Designing a minibinder against translation initiation factor 6

Our target is translation initiation factor 6 from Methanococcus maripaludis. The site is built largely from loops, with some helical residues, and it mixes small hydrophobic patches with polar side chains and a few charges. The binder, 66 residues long, meets it with two helices and the loop between them. All the complexes are computer models, so every binding outcome is a prediction rather than a measurement.

Here is the target: MIMKTYFSGVSTLGVHSLATEDYGFFPLSVDQKTMERMKNVLDIPATQLNISNSSLIGSLCVGNSNGLLVPDITTEKEVELIKMFLKENSLDVNLERLKAKNTAFGNLILTNNKGCIISEELSRFRKTIEDVLDVESGVGNYAELPTVGSNGVATDKGCLVHPLTDELELEWIQDILRVDYVERGTANRGVTSVGACILANIKGAVVGGDTSGPEILKIEEALDLID

And here is the starting binder: SEEERRRRLFQLFFDLFFGFFSFDWSDDMSADDIRRAIQQAERLFIDFAGGGDPEEIIRQLLAMWP

Predicted complex (target, then binder):
């Protein structure tokens, strides 16, 4: 249900990857054995690709089972590959190339299939984001940081967020995402940007390889992955 | 300790990286300019993970920051 790994020595898996309840995107550098392990842990179809000719998939893109937002600088070949992947796996996902001067949608939006939190930096796109992801949203920051996406990881069951998130913010996150659990924690031995370190859905989690045992226990509690 | 210092510098790198990507790109930048900046930032992640000098990597990231 939970595994640790590196992508070519890099432990910040969430910067470089996207996982939803129904699909995943991983960088081209991930070897086949690791790809199969992650697909099994998360129980999803997945493919390897670039976004904007880079491996920064998780920072650039945000998605759930209903929709996928990619930046306007995503190449035509990359869009075509995504569409083919979705069709081949019978996934009904709203793909939107959002025209904005900001390209870091994954860093600025935290979502599951029940709700999303949108950074104040993207507040003008609230309606478009809600329509693509097919959820209601809350607009705001938490932990005094605009990077609400990279500072959290959410599934349809639970959420782990930045350690400086206060109690009112935890209640707000829980209300917007409609999850049973919201916990504060770190990954990769003290990294507070937990969304940059962890890929998760209700079936499992893939955590950066530097993550400690105590951190894994908190992740399991927050995401309801304890057996 | 040296391990603790590297962790603090890694967190600083993260804070700067996310700050770099959280703002609107300049109106003067083309799509290709933006893609190149993103690829540069990607290389800095790889350098940090590969044991590169954290202060040099942070300086390179700051040099990309307007």
């Amino acid at each position: 249900m939970i595994m640790k790994t590196y992508f070519s020595g890099v432990s910040t898996l969430g910067v470089h990857s996207l996982a939803t309840e129904d699909y995943g995107f991983f960088p081209l550098s991930v070897d086949q054995k690791t790809m199969e392990r992650m697909k099994n842990v998360l129980d999803i179809p997945a493919t390897q690709l670039n976004i904007s000719n880079s491996s920064l998939i998780g920072s650039l893109c945000v998605g759930n089972s209903n929709g996928l937002l990619v930046p306007d600088i995503t190449t035509e070949k990359e869009v075509e590959l995504i569409k083919m992947f979705l069709k081949e796996n019978s996934l009904d996902v709203n793909l939107e190339r959002l025209k904005a001067k900001n390209t870091a949608f994954g860093n600025l939006i935290l979502t599951n299939n029940k709700g999303c939190i949108i950074s104040e930096e993207l507040s003008r796109f609230r309606k478009t984001i809600e329509d693509v992801l097919d959820v209601e949203s809350g607009v705001g920051n938490y932990a005094e940081l605009p990077t609400v996406g990279s500072n959290g990881v959410a599934t349809d069951k639970g959420c782990l967020v930045h350690p400086l998130t206060d109690e009112l913010e935890l209640e707000w996150i829980q209300d917007i995402l409609r999850v049973d659990y919201v916990e504060r924690g770190t990954a990769n031995r003290g990294v507070t940007s937990v969304g940059a370190c962890i890929l998760a859905n209700i079936k499992g989690a893939v955590v950066g390889g530097d993550t400690s045992g105590p951190e894994i226990l908190k992740i399991e509690e927050a995401l309801d992955l304890i057996d | 300790s040296e391990e603790e210092r590297r962790r603090r510098l890694f967190q600083l790198f993260f804070d700067l990286f996310f700050g770099f990507f959280s703002f609107d790109w300049s109106d003067d930048m083309s799509a290709d300019d933006i893609r190149r900046a993103i690829q540069q930032a990607e290389r800095l992640f790889i350098d940090f993970a590969g044991g590169g000098d954290p202060e040099e990597i942070i300086r390179q990231l700051l040099a990309m920051w307007p």

We compare each variant with the parent sequence, meaning the best design so far. Swaps are always in the binder, and the partners they touch belong to the target.

1. We begin in helix 2 with Glu42Tyr. The glutamate lies against target Ser54, Ser55 and Leu56, hydrogen bonding to the side chain and backbone of Ser55. Computed binding stays about level, so we keep the parent sequence. Tyrosine bonds to Ser55 and His16 and still touches Leu56, apparently trading one set of contacts for a comparable one.

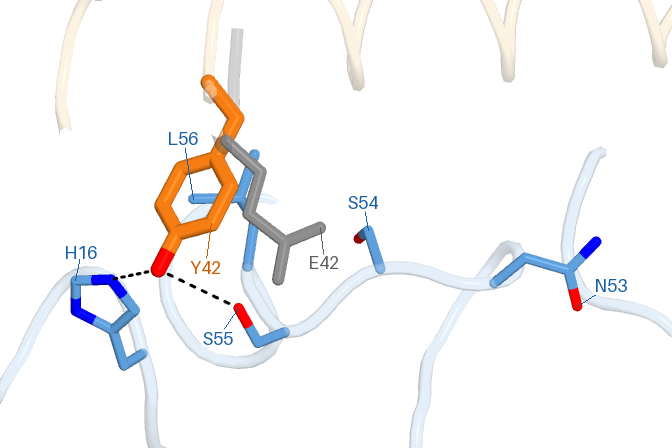
Glu42Tyr is shown with the old side chain in gray, the new one in orange, and target residues including His16, Ser55 and Leu56 in blue. These views use one predicted model apiece and draw its polar contacts as dashes; the text counts only contacts that most of the models share.

2. Over in helix 1, we try Phe18Leu. The ring touches target Val15, Asn107, Ser150, Ser193 and Ala196. The swap is predicted to strengthen binding, and we carry it forward. Of those partners, leucine keeps only Ser150, so the contacts alone do not explain the gain. Perhaps the ring is too bulky for this partly polar spot, and a smaller hydrophobic group fits more easily.

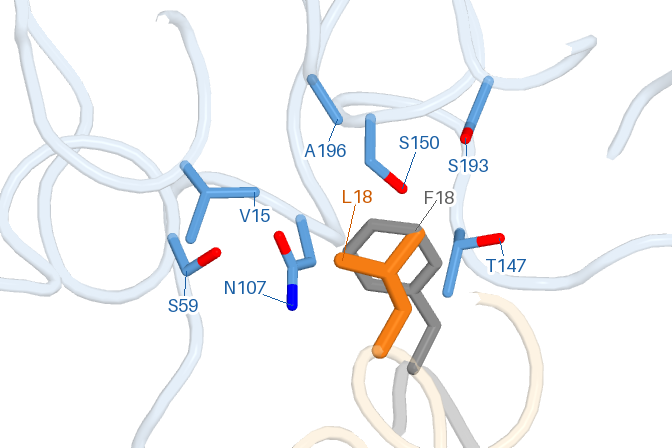
Phe18Leu appears among target Val15, Asn107, Ser150, Ser193 and Ala196.

3. One turn along the helix comes Phe21Leu. In the parent sequence, this phenylalanine rests against target Leu56, Ser59, Leu60 and Ala104. Computed binding goes up, and the variant becomes the parent sequence. Leucine retains Leu56, while neighboring binder Ser22 gains contact with target Leu108. Trimming the ring may let this end of the helix settle more comfortably.

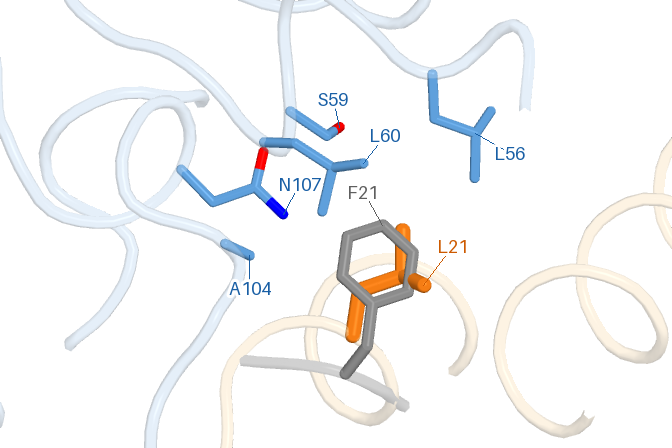
Phe21Leu is drawn with target Leu56, Ser59, Leu60 and Ala104.

4. Next door is Ser22Ile. Besides touching target Leu108, the serine hydrogen bonds to Asn107 and, through its backbone, to Asn102. This swap is predicted to weaken binding slightly, and we leave it behind. Isoleucine reaches Asn107, Leu108, Pro146 and Thr147 but makes neither hydrogen bond. The added packing probably falls just short of repaying that loss.

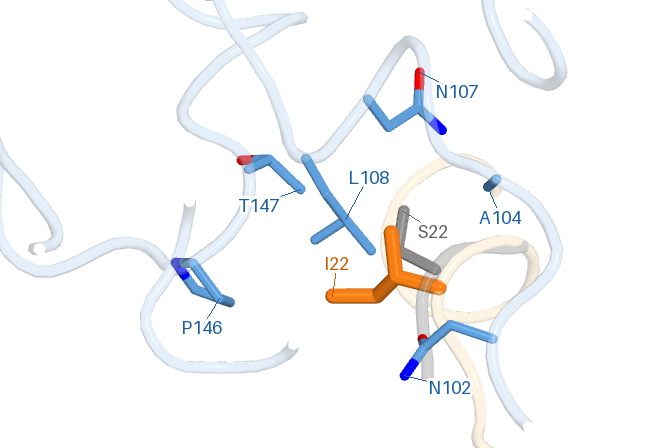
Ser22Ile sits near target Asn102, Asn107, Leu108, Pro146 and Thr147.

5. Now consider Asp15Tyr/Gly19Arg/Asp24Glu. The first two positions, in helix 1, have no lasting partner. Asp24, in the binder's loop, touches target Lys101, bonds to Asn102 and lies near the like charge of Glu121. The combination is predicted to boost binding slightly, and all three swaps join the parent sequence. Tyr15 only grazes target Leu145. Arg19 forms a salt bridge with target Glu121 and touches Pro146, while Glu24 keeps Lys101 and pairs with target Arg124. Better charge matching is a plausible reason, though we cannot credit any single swap.

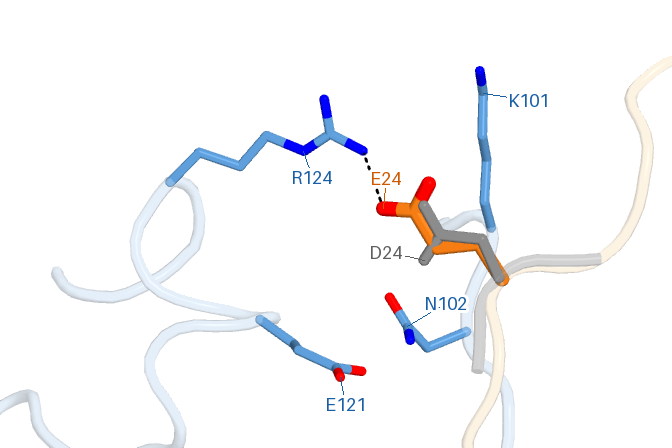
Asp24Glu is shown with target Lys101, Asn102, Glu121 and Arg124.

6. Arg7Trp/Ser22Val/Glu42Leu involves both helices. Arg7 brushes target Arg189, Ser22 bonds to Asn102 and Asn107, and Glu42 bonds to Ser55. Predicted binding hardly moves, and the parent sequence stands. Tryptophan bonds to the Arg189 backbone and touches Gly190. Valine keeps the backbone bond to Asn102 and rests against Asn107, Leu108 and Thr147, while leucine touches only Leu56. The new contacts may offset the lost hydrogen bonds.

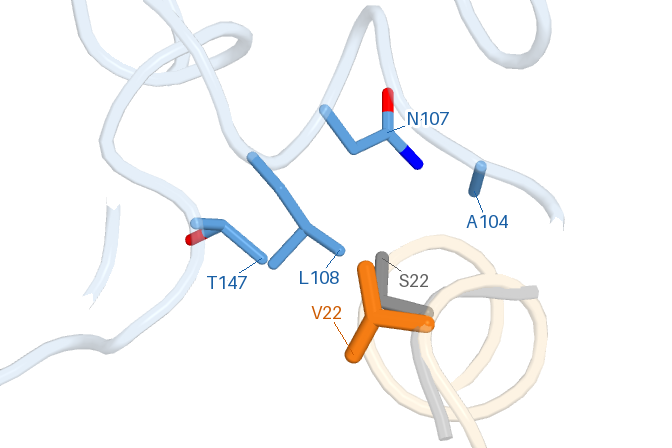
Ser22Val lies beside target Ala104, Asn107, Leu108 and Thr147.

7. In Asp27Tyr/Arg35Leu/Glu42Ser, we replace three charged residues. The loop's Asp27 forms a salt bridge with target Lys101. In helix 2, Arg35 touches target Ser52 and Ile73 and bonds to the latter's backbone, while Glu42 holds Ser55. The variant is predicted to destabilize the complex, so we set it aside. Tyrosine merely skims Lys101, leucine keeps the packing without the bond, and serine scarcely reaches Leu56. Giving up several polar links at once is the likely cost.

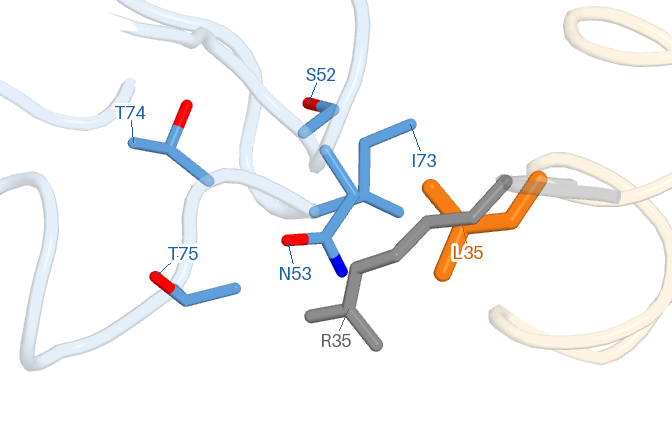
Arg35Leu is drawn with target Ser52, Asn53 and Ile73.

8. Phe23Gln changes a loop residue that makes only glancing contact with target Lys101 and Asn102. Computed binding is essentially unchanged, and so we stay with the parent sequence. Glutamine is just as loosely engaged with those residues and with Thr103, which suggests that this side chain contributes little to the interface.

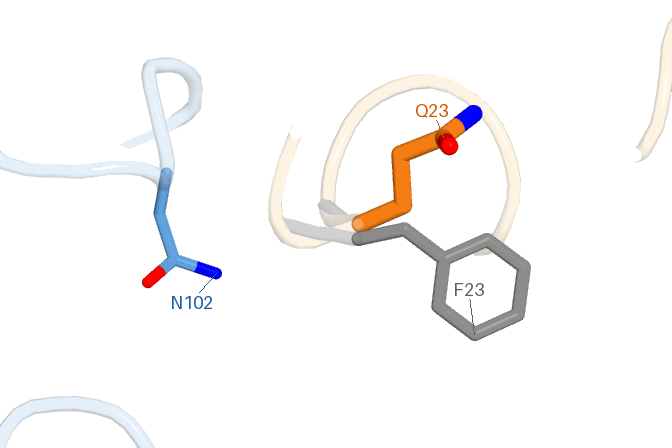
Phe23Gln appears next to target Asn102.

9. We move to Trp25Asn/Arg35Phe/Gln39Tyr. The loop tryptophan touches and bonds to target Thr103, and its backbone pairs with that of Lys101. In helix 2, Arg35 and Gln39 bond to the backbones of target Ile73 and Asn53, respectively. The complex is predicted to be about as stable as before, and nothing is carried forward. Asparagine loses Thr103 but preserves the backbone pairing and adds a bond to the Lys101 backbone. Phenylalanine lies against Ser52, Asn53 and Ile73, and tyrosine finds no regular partner. Gains and losses may cancel.

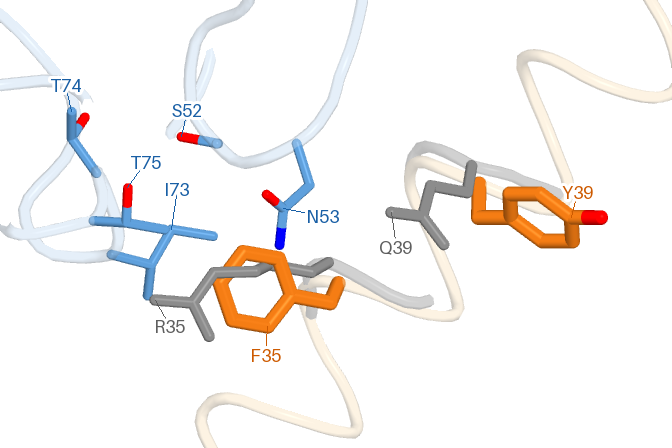
Arg35Phe/Gln39Tyr is shown near target Ser52, Asn53 and Ile73.

10. Next is Ser22Thr/Ile38Lys/Phe45Gln. Ser22 bonds to target Asn102 and Asn107. In helix 2, Ile38 lightly contacts a patch including target Leu56, Leu60 and Ile73, and Phe45 covers Val10 and Thr12. Computed binding goes down sharply, and we drop the variant. Threonine keeps the Asn107 bond but loses Asn102. Lysine presses against Leu60 and Ile73 and bonds to Thr103, while glutamine bonds to Thr12 and His16. Binder Phe17 and Leu18 also lose their packing. An unpaired charge among hydrophobic residues is a reasonable suspect, although no variant tests it alone.

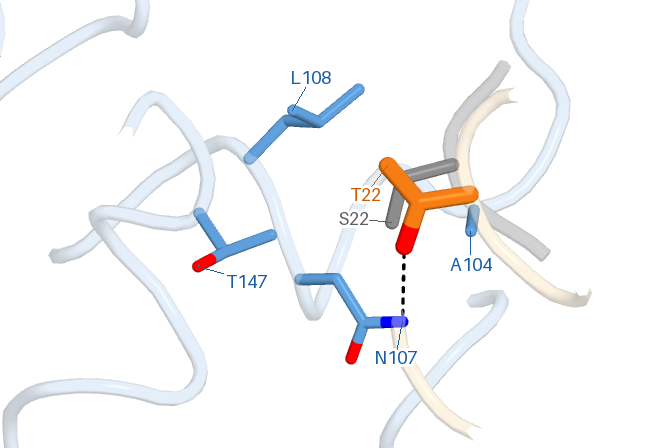
Ser22Thr sits among target Ala104, Asn107, Leu108 and Thr147.

11. Phe10Tyr/Leu18Gln/Glu24Asp takes us back to helix 1 and the loop. Phe10 touches target Thr12, Leu18 touches Ser150, and Glu24 contacts Lys101 and pairs with Arg124. Together the swaps are predicted to diminish binding greatly, and none is kept. Tyrosine shifts to Val191, glutamine bonds to Asn107 and Ser150, and the shorter aspartate loses the salt bridge. Binder Ser22 and Asp27 also lose their links to target Asn102 and Lys101. A loosened loop could be responsible, as could the cost of stripping water from glutamine.

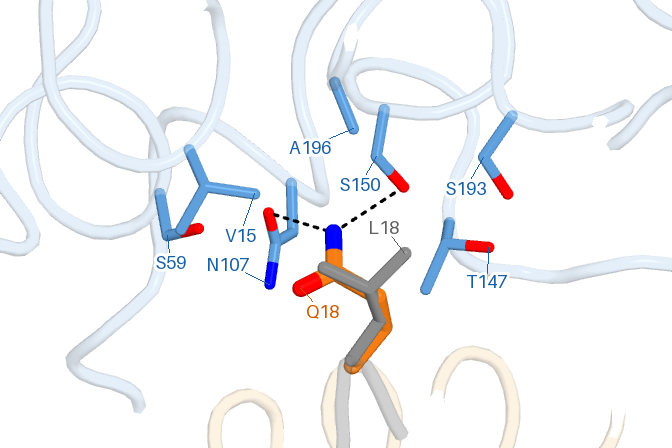
Leu18Gln is drawn with target residues including Val15, Asn107 and Ser150.

12. Arg35Tyr/Gln39His/Phe45Thr lies wholly in helix 2. The arginine and glutamine bond to the target backbone at Ile73 and Asn53, and the phenylalanine covers Val10 and Thr12. We see little change in computed binding and retain the parent sequence. Tyrosine touches Ser52 and Asn53, histidine preserves the Asn53 bond and meets Ser54, and threonine has no lasting contact. Fresh packing along helix 1 may compensate.

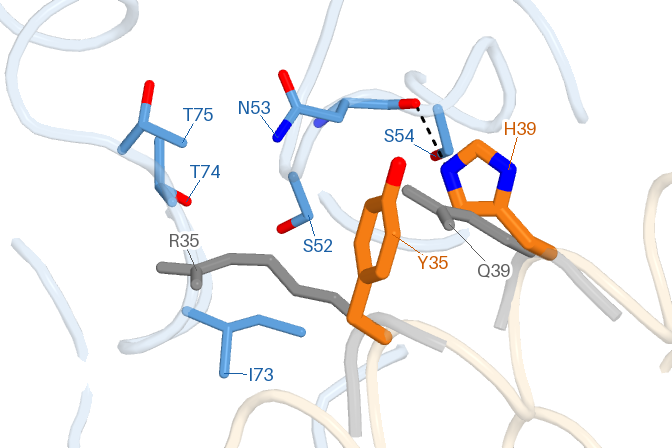
Arg35Tyr/Gln39His appears with target Ser52, Asn53, Ser54 and Ile73.

13. With Arg19Ile, we replace the helix 1 residue that pairs with target Glu121 and leans on Pro146. The swap is predicted neither to strengthen nor to weaken binding appreciably, so arginine stays. Isoleucine keeps Pro146 without the salt bridge. That bridge therefore seems dispensable, perhaps because water competes for both charges.

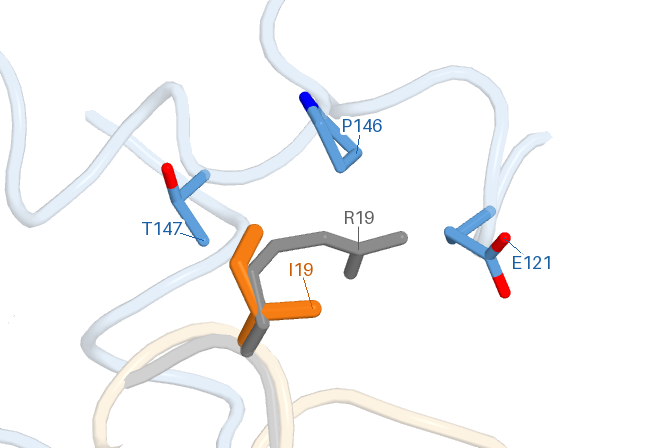
Arg19Ile lies near target Glu121, Pro146 and Thr147.

14. Also in helix 1 is Phe14Leu, where the ring spans target Thr12, Val15, Val191 and Ala196. Computed binding holds roughly steady, and the parent sequence remains. Leucine touches only Thr12, but binder Phe17 picks up target Val15, and the backbone of binder Leu18 bonds to target Asn107. These adjustments may make up for the smaller side chain.

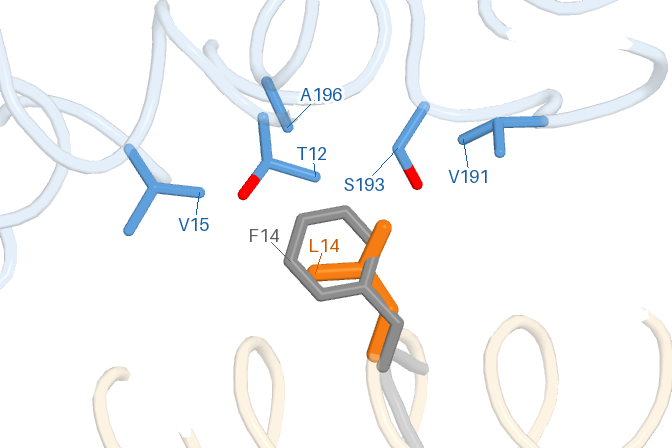
Phe14Leu is shown among target Thr12, Val15, Val191 and Ala196.

15. Ala31Met lengthens a helix 2 residue that only just reaches target Ile73. The predicted stability of the complex is much the same, and we keep alanine. Methionine packs against Asp72 and Ile73, but some contacts elsewhere slip, and binder Arg35 approaches the like charge of target Arg97. Any local benefit is probably canceled.

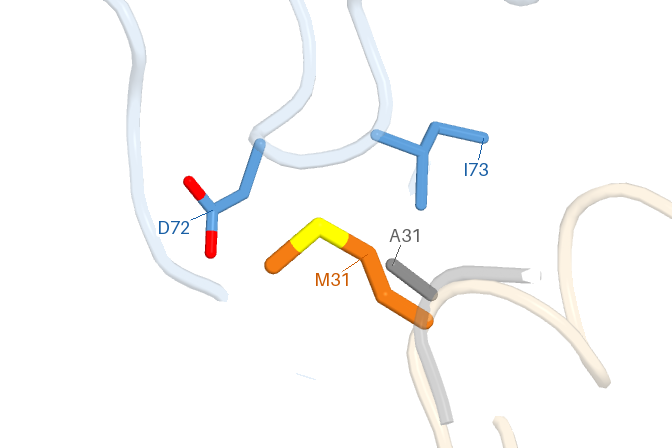
Ala31Met sits beside target Asp72 and Ile73.

16. Phe17Trp enlarges a helix 1 ring that rests on target Leu56. Binding is predicted to stay about where it is, and the swap is not adopted. Tryptophan keeps Leu56 and adds Val15, while binder Gln39 loses its bond to target Asn53. There appears to be room for a larger ring, with no clear reward.

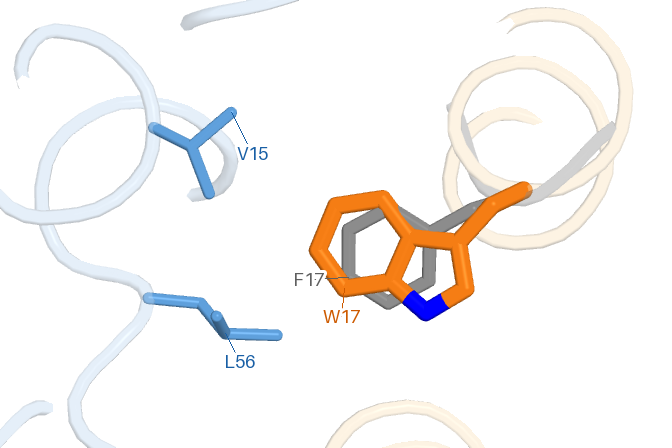
Phe17Trp is drawn with target Val15 and Leu56.

The best design overall is variant 5, which carries Asp15Tyr/Phe18Leu/Gly19Arg/Phe21Leu/Asp24Glu. Relative to the start, this set is predicted to strengthen binding greatly.

Here is its sequence: SEEERRRRLFQLFFYLFLRFLSFEWSDDMSADDIRRAIQQAERLFIDFAGGGDPEEIIRQLLAMWP

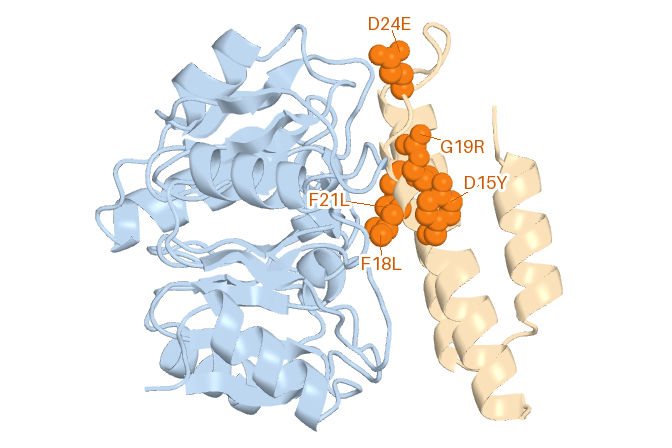
The whole final complex shows the target in pale blue, the binder in pale orange, and side chains that differ from the start as orange spheres.

So what does this target want from a binder? The predictions favor a hydrophobic face on helix 1, with side chains of suitable size. Leucine is preferred to phenylalanine at binder positions 18 and 21, facing target Ser150 and Leu56. Binder Phe10, Phe14 and Phe17 complete that face, with leucine tolerated at 14 and tryptophan at 17. At position 22, a small, hydrogen-bonding serine has a slight edge over isoleucine.

Around that face, the models favor an acidic loop, with binder Glu24 and Asp27 meeting target Arg124 and Lys101, and the backbone at binder position 25 paired with the target's. Helix 2 contributes hydrogen bonds from Arg35 and Glu42, although both accept some replacements, as do positions 19, 23 and 31.

The predictions argue against shedding several polar links together. They also caution against lysine at 38 and glutamine at 18, though each is seen only alongside other swaps. In these models, fit and matching chemistry seem to matter more than simply touching more of the target.